The binder covers a surface of the Alloscardovia tail terminator made up of strands, the loops beside them, a short stretch of helix and residues near both ends of the chain. It is a minibinder of 69 residues, and it meets this surface with two helices.

Target sequence: MQSLTRPQDAEWLLAQEITRLAHVDASANQSTNISGKKPYVWVFQTGCTPVTSVSWQHDFSIDIWAGKDDDYSQVTDVARTIAGYLASLSLQSGEYAWHAPDVMNMYPNPDPQRPHVPRVTLTYSVQLRGESIDF

Starting binder: SPLSAEQRLKAIVLEILRDEEAHYQAVIARLGDSPEGRRRREAHRADHESFVAETKARFLRKLAEIRAQ

This is the structural model for those sequences.
């Protein structure tokens, strides 16, 4: 049986949760002005698959820029904080019914377009109930 | 042999309701007993009940359409 719901816009919703919980500038749309002077987060959905007739698994690549040159201390600290909130998202969100969070990886990922700005990437999965459609 | 349109509709709705119950239980299983946890559990309960009620209402409307054919 295929899913009988449509997936929610989890990319945007997750960006809002990260903004709220970690007090950082997080967006589903990548900014063209990333300087490292303040932390910036880009949420990009890499997968969306039905798990049951009502639930969807959403997979993400989450890029975090902060700091300067080869000093990864700030971006790593921000990434650890975000990872902690994402791993506990089901406990930290009352408005959205996130479940089965999984922080799969966290690794330094230098940005060739911004070689002087440290970047760390998180890979993340979480499930969310879909929205009803006609049957 | 293939199921009738009514039998297929009933099977679909039962699967949705079973999966929604499992989703709801998974969501609330991680909430603690603090006042915030209780408020969140009540909010998820209300959302769950609304989803179930909407599903049942859609079932009845679709069933009526099938029977009118």
């Amino acid at each position: 049986m295929q899913s009988l719901t449509r997936p929610q816009d989890a990319e945007w919703l997750l960006a809002q949760e990260i903004t709220r919980l970690a007090h950082v500038d997080a967006s589903a749309n990548q900014s063209t002005n990333i300087s490292g002077k303040k932390p910036y987060v880009w949420v990009f959905q890499t997968g969306c698959t039905p798990v049951t007739s009502v639930s969807w698994q959403h997979d993400f690549s989450i890029d975090i820029w902060a700091g300067k040159d080869d000093d990864y201390s700030q971006v790593t600290d921000v990434a650890r904080t975000i990872a902690g909130y994402l791993a506990s998202l089901s406990l930290q969100s009352g408005e959205y019914a996130w479940h089965a969070p999984d922080v799969m990886n966290m690794y330094p990922n230098p940005d060739p377009q911004r070689p002087h700005v440290p970047r760390v990437t998180l890979t993340y999965s979480v499930q969310l109930r879909g929205e009803s459609i006609d049957f | 042999s293939p199921l009738s349109a009514e039998q297929r509709l009933k099977a679909i709705v039962l699967e949705i309701l079973r999966d929604e119950e499992a989703h709801y239980q998974a969501v609330i299983a991680r909430l603690g007993d603090s006042p915030e946890g209780r408020r969140r559990r009540e909010a998820h309960r209300a959302d769950h009940e609304s989803f179930v009620a909407e599903t049942k209402a859609r079932f009845l409307r679709k069933l009526a359409e099938i029977r009118a054919q």

Every structure and outcome here comes from computation, not from an experiment. Each step makes one or two swaps in the reference, which is the best design so far and at first is the starting binder.

Q: Binder E15, in the first helix, rests against target S53. What does E15T do?

A: The modelled interface is about unchanged, and the reference keeps E15. The shorter threonine only grazes S53, which suggests that this contact contributes little.

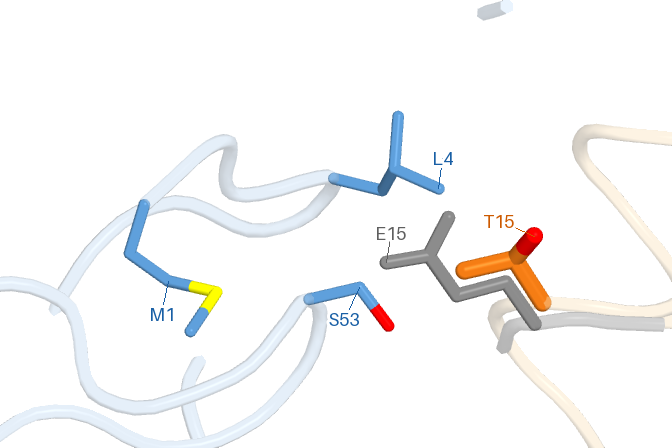
E15T beside target M1, L4 and S53, with the old side chain in gray, the new one in orange and target residues in blue. Only one of the repeated predictions is pictured each time, with dashes for its possible hydrogen bonds; the text follows the consensus of the predictions, so the two can differ.

Q: Further along the first helix, binder R30 lies against target L91. How does the charge reversal R30E fare?

A: The modelled interface improves, and R30E enters the reference. The glutamate leaves L91 to sit against target S90 and H99, hydrogen bonding to S90 and to the backbone of A100. A carboxylate can accept hydrogen bonds from hydroxyl and backbone NH groups, so it probably suits this polar patch better than arginine, a donor.

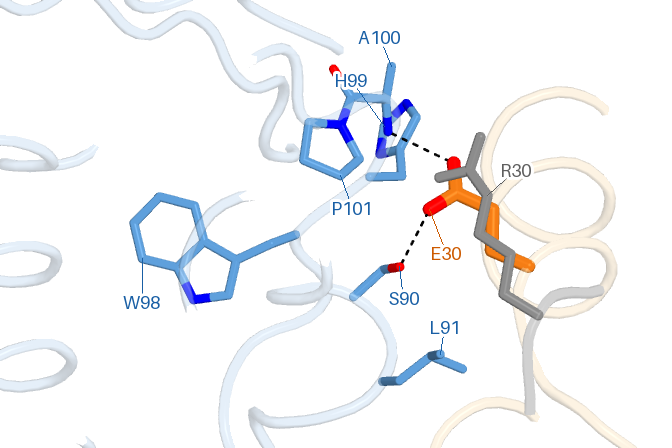
R30E with target S90, L91, H99 and A100.

Q: Binder D19, in the first helix, touches target T52 and V54 and hydrogen bonds to both the side chain and the backbone of S53. What follows from D19E?

A: It underperforms in silico, so D19 stays. Glutamate keeps the bonds to S53 but loses the packing against T52 and V54. Binder E15 also leaves S53, and binder R40 shifts its contacts. The extra methylene seems to spoil a close fit, even with the charge preserved.

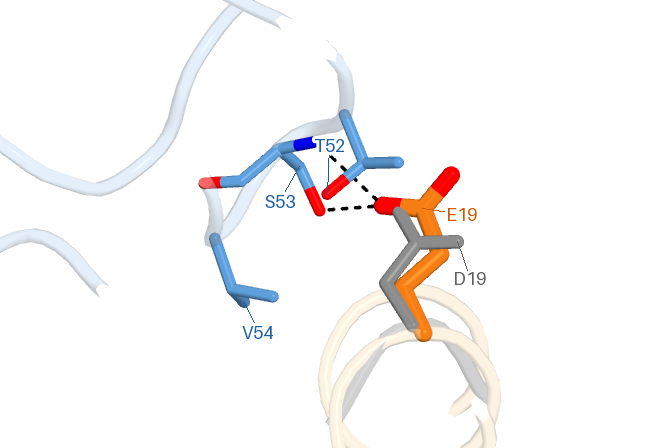
D19E beside target T52, S53 and V54.

Q: Binder I12, in the first helix, contacts target L4 and F135, while binder E30 engages target S90, H99 and A100. What happens with I12Q and E30F together?

A: The pair comes out about level with the reference and is not carried forward. Q12 retains only L4, and F30 gives up the polar contacts and just brushes target L91. The contacts do not explain why these losses cost so little.

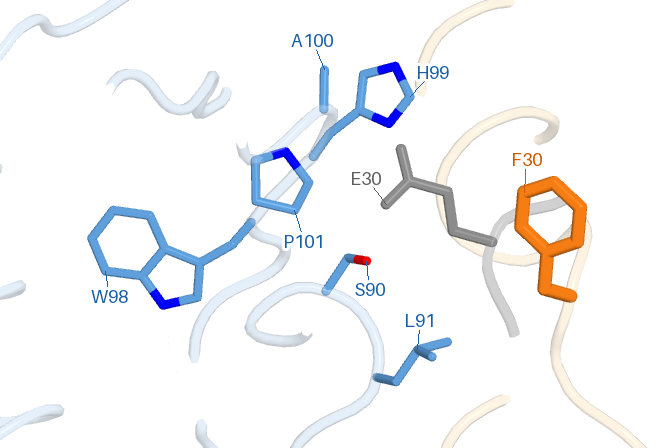
E30F with target S90, L91, H99 and A100.

Q: Binder D19 holds target T52, S53 and V54, and binder D47, in the second helix, forms a salt bridge with target R129. How does a design with D19L and D47W compare?

A: The modelled interface deteriorates sharply, and both aspartates stay. The binder can no longer be placed reliably on the target, so there are no new contacts to read. Replacing two carboxylates with hydrophobic side chains is a plausible cause, though the share of each swap is unknown.

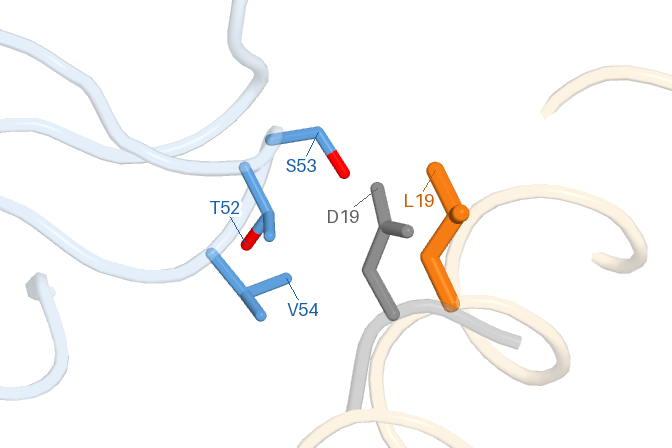
D19L with target T52, S53 and V54.

Q: In the first helix, binder E20 makes a salt bridge with target R129, and binder H23 leans on the same arginine. What is the effect of E20Y with H23S?

A: This design underperforms in silico by a wide margin and is set aside. Its position on the target is too uncertain to assign contacts. Removing a charge partner and a packing partner of R129 at once may be responsible, but this step cannot separate the two.

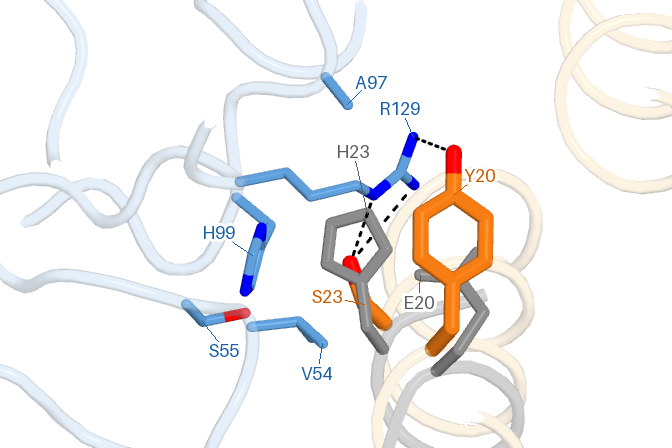
H23S and E20Y with target V54, H99 and R129.

Q: In the second helix, binder R40 lies along target L91, Q92 and S93 and hydrogen bonds to their backbone, while binder F51 touches target V54 and R129. What do R40Q and F51Y bring?

A: The modelled interface deteriorates, and neither swap is kept. Q40 still bonds to the backbone of L91 and S93, but loses the bond to Q92 and the packing along this stretch. Y51 keeps R129 and gains a hydrogen bond to target S132, yet leaves V54. The new bond apparently does not make up for what is lost at one or both sites.

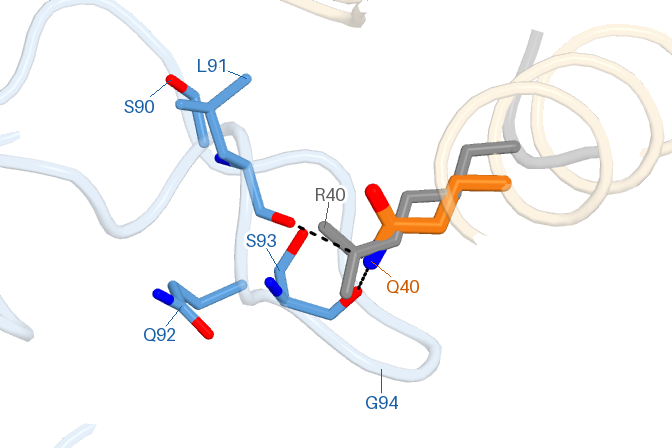
R40Q beside target L91, Q92 and S93.

Q: Binder R58, in the second helix, rests on target S132 and F135 and hydrogen bonds to S132 and the backbone of I133. Where does R58Q leave the design?

A: About where it was, so the reference retains R58. Glutamine lies against F135 and bonds to its backbone, while binder K62 gains a salt bridge with target D134 and its own bond to the F135 backbone. The target's terminal stretch seems to offer alternative polar contacts of similar worth.

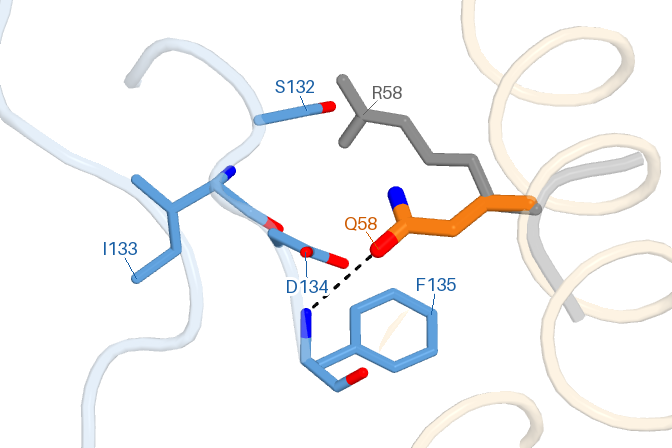
R58Q with target S132, I133, D134 and F135.

Q: Binder D19 combines packing against target T52 and V54 with hydrogen bonds to S53. How does D19M do?

A: It underperforms in silico, and D19 remains. Methionine preserves the packing but loses the bonds, and a new bond from binder E15 to S53 does not appear to compensate. This mirrors D19E, which keeps the bonds and loses the packing. Aspartate is probably favored because it supplies both.

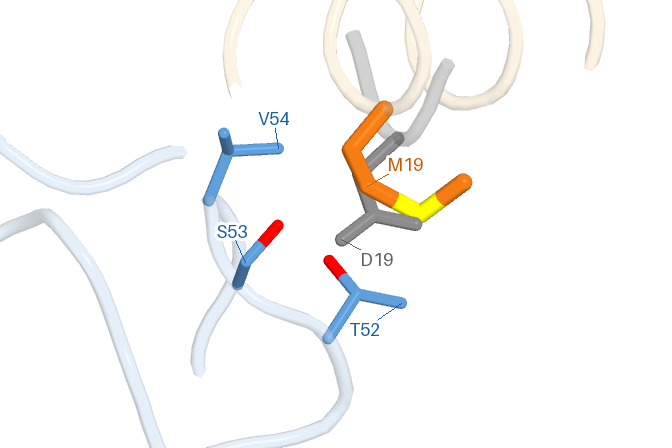
D19M beside target T52, S53 and V54.

Q: Binder V13, in the first helix, touches target F135, and binder E20 bridges to target R129. What results from V13I and E20I?

A: The modelled interface deteriorates, and both swaps are dropped. I13 has no lasting contact with the target, and I20 trades the salt bridge for packing against target V54. Binder E15, I16 and D19 lose contacts too. The missing charge, the added bulk at position 13 or both may unsettle this part of the helix.

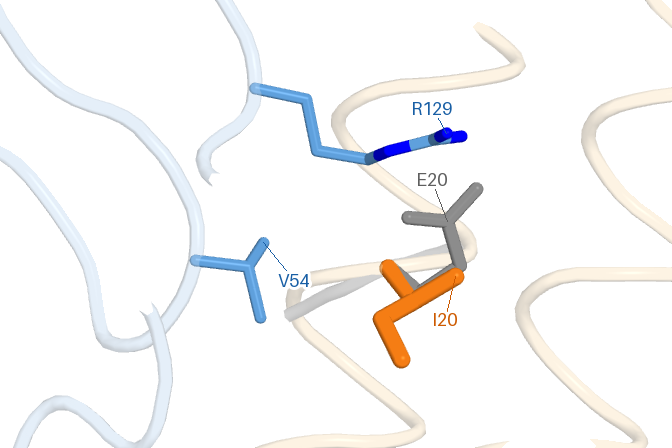
E20I with target V54 and R129.

Q: In the reference, binder H23 touches only target R129. What comes of H23W?

A: It outperforms the reference in silico and is carried forward along with R30E. Tryptophan keeps R129 and also reaches target S55, A97, H99, Q127 and L128, although binder V27 loses touch with H99. The broad indole ring likely covers a patch across the strands and the adjacent loop that histidine is too small to span.

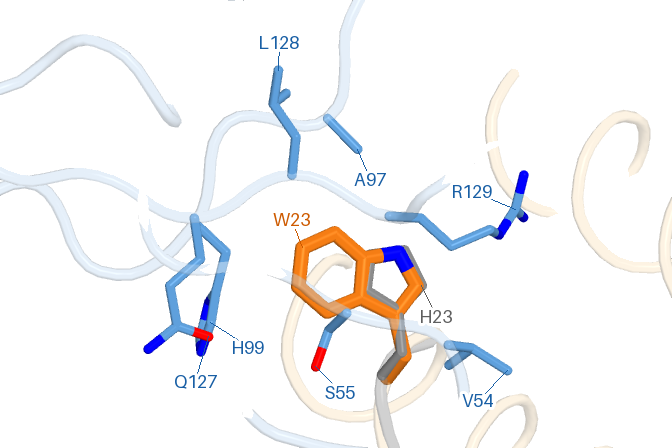
H23W with target S55, A97, H99, Q127, L128 and R129.

Q: Binder E20 pairs with the charge of target R129. What does E20Y do on its own?

A: The modelled interface deteriorates greatly, so E20 stays. Tyrosine lies against target V54 and R129 but forms no salt bridge, and binder F51 loses its contact with V54. Packing against the arginine seems a poor substitute for pairing with its charge.

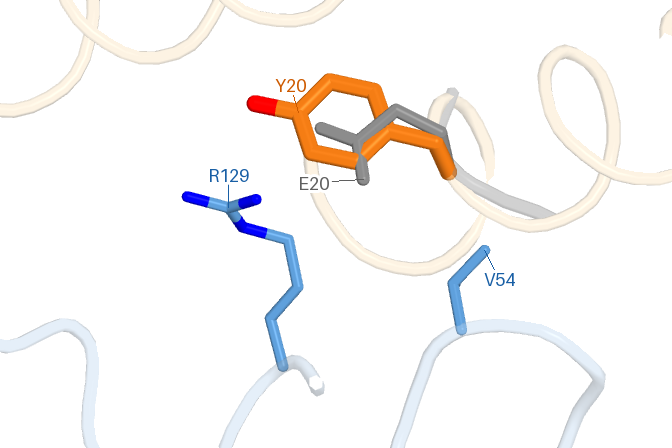
E20Y beside target V54 and R129.

Q: Binder V13 rests on target F135, while binder R40 bonds to the backbone of target L91, Q92 and S93 and lies against the last two. How do V13A and R40K fare together?

A: The modelled interface improves, and both join R30E and H23W in the reference. Alanine still touches F135. Lysine leans on L91 and hydrogen bonds to the side chain of S93 and the backbone of S93 and G94. Binder L31 and E36 now reach L91 and binder V27 regains target H99, though W23 leaves target A97 and E30 loses its bond to target S90. The smaller side chains may let the helices settle closer around L91, but neither swap can be credited alone.

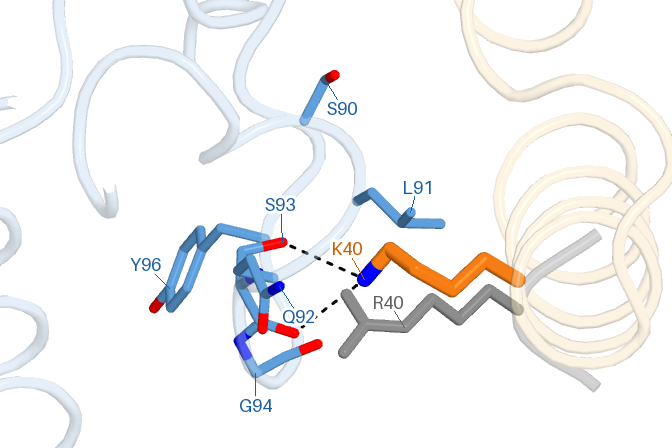
R40K with target L91, Q92, S93 and G94.

Q: Binder D47 forms a salt bridge with target R129 from the second helix. What is the effect of D47I?

A: It heavily underperforms in silico, and the reference keeps D47. Isoleucine hardly reaches R129, and binder L31 and E36 come away from target L91. Taken with E20Y, this suggests that R129 is best met by a carboxylate from each helix.

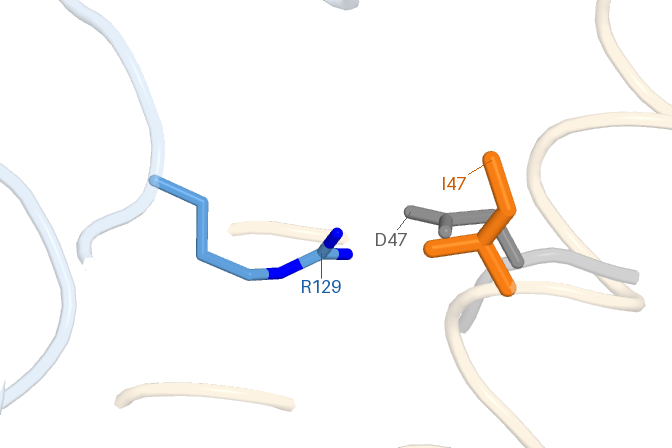
D47I beside target R129.

Q: Binder E20 pairs with target R129, and binder W23 covers target S55, H99, Q127, L128 and R129. What follows from E20V with W23Q?

A: The modelled interface deteriorates steeply, and neither swap is retained. V20 touches target V54 and makes no salt bridge, while Q23 reaches only H99 and R129. Binder L9 and I12 also lose their hold on target F135. Both the lost charge and the reduced coverage could contribute.

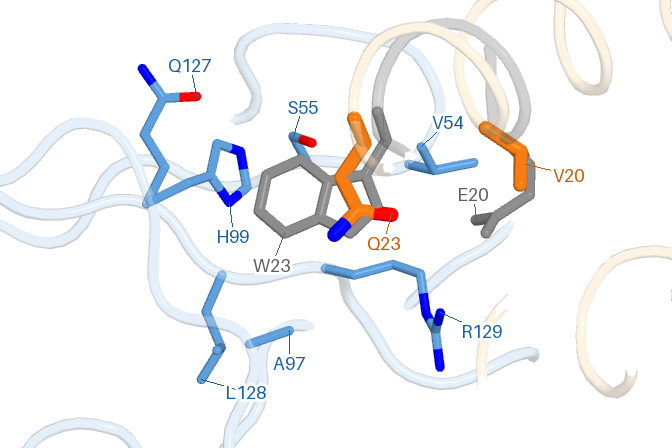
W23Q and E20V with target V54, S55, H99, Q127, L128 and R129.

Q: Binder E30 now lies against target S90 and H99, bonding to H99 and the A100 backbone, and binder K40 engages target L91, S93 and G94. What do E30P and K40R do?

A: The pair underperforms in silico by a large margin, leaving the reference as it is. Proline makes no consistent target contact. Arginine bonds to S93 and rests on S93 and G94, but binder positions 31, 36 and 40 all lose L91. Proline lacks a backbone NH and may also distort the helix, though its effect is not isolated here.

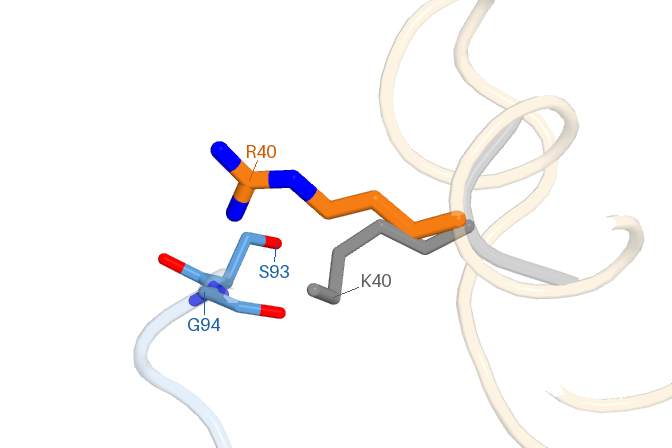
K40R beside target S93 and G94, with the old binder laid onto the new pose.

Q: Binder W23 spreads over target S55, H99 and Q127 to R129. How does W23D compare?

A: The modelled interface deteriorates, and W23 stays. Aspartate hydrogen bonds to S55 and H99 but gives up the ring's packing, and binder E30 switches its bond from H99 to target S90. Although much of this patch is polar, broad coverage appears to be worth more here than the new hydrogen bonds.

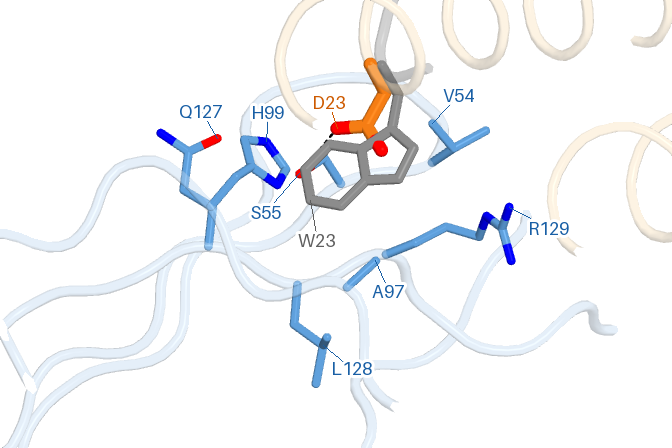
W23D with target S55, H99, Q127, L128 and R129.

Q: Binder E15 touches target S53, while binder K40 leans on target L91 and bonds to S93 and G94. What happens with E15R and K40R?

A: This design underperforms in silico and is not kept. R15 still touches S53, but R40 engages only S93, and binder L31 and E36 again leave L91. That loss accompanies both steps containing K40R, hinting that lysine fits this loop better, although each includes a second swap.

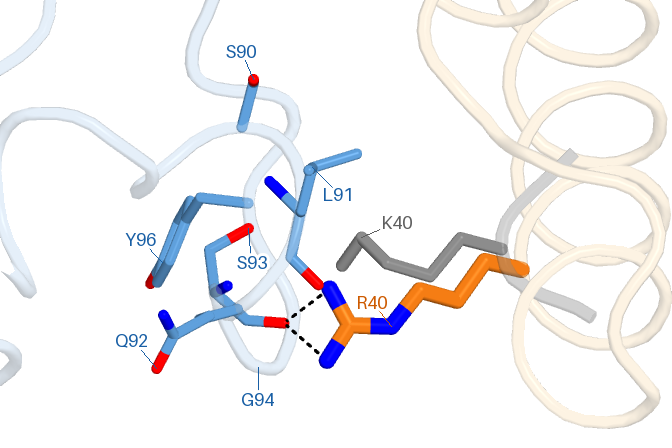
K40R with target L91, Q92, S93 and G94.

Q: Binder E30 rests on target S90 and H99 and hydrogen bonds to H99 and the backbone of A100. What does E30T bring?

A: The modelled interface deteriorates, so E30 remains. Threonine only skims target S90 and L91, while binder V27 loses H99 and binder L31 and E36 lose L91. It is probably too short to reach glutamate's partners. Lost bonds may not be the whole reason, since the earlier design with I12Q and E30F holds level without them.

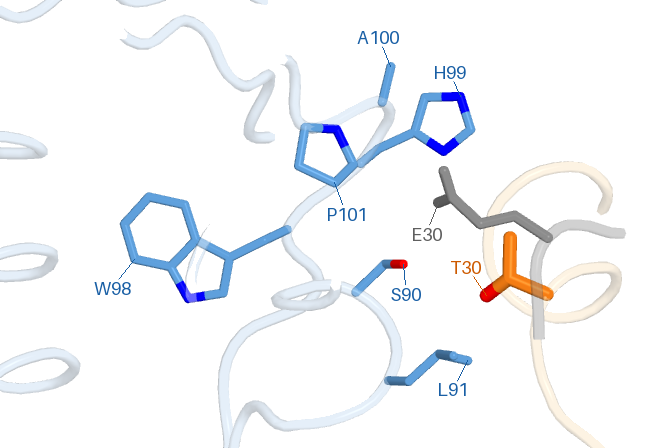
E30T with target S90, L91, H99 and A100.

The best design overall carries V13A, H23W, R30E and R40K. It far outperforms the starting binder in silico, and its interface is predicted with confidence.

Final binder: SPLSAEQRLKAIALEILRDEEAWYQAVIAELGDSPEGRRKREAHRADHESFVAETKARFLRKLAEIRAQ

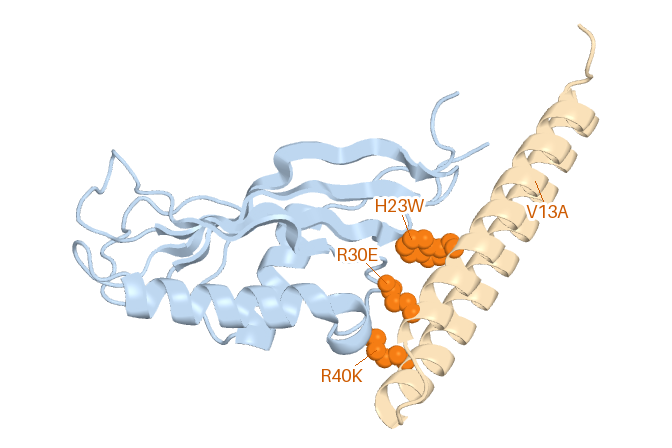
The whole final complex, with the target in pale blue, the binder in pale orange and the side chains that differ from the start as orange spheres.

The predictions favor a binder built around target R129, with carboxylates at binder positions 20 and 47 to pair with its charge and a broad tryptophan at 23 to cover the neighboring surface. At binder position 19 they favor aspartate, which both bonds to target S53 and fits against T52 and V54. Glutamate at 30 suits the patch around target S90, H99 and A100. Lysine at 40 serves the stretch from target L91 to G94, though its gain is seen only together with alanine at 13.

Hydrophobic binder residues, including L9, I12 and I16, cover target L4 and F135, and binder F51 lies against target V54 and R129. Binder positions 15 and 58 look more forgiving, accepting threonine and glutamine respectively. The predictions argue most strongly against trading either salt bridge to R129 for hydrophobic contact. They also disfavor longer side chains at 19, small polar ones at 23, and threonine or, probably, proline at 30.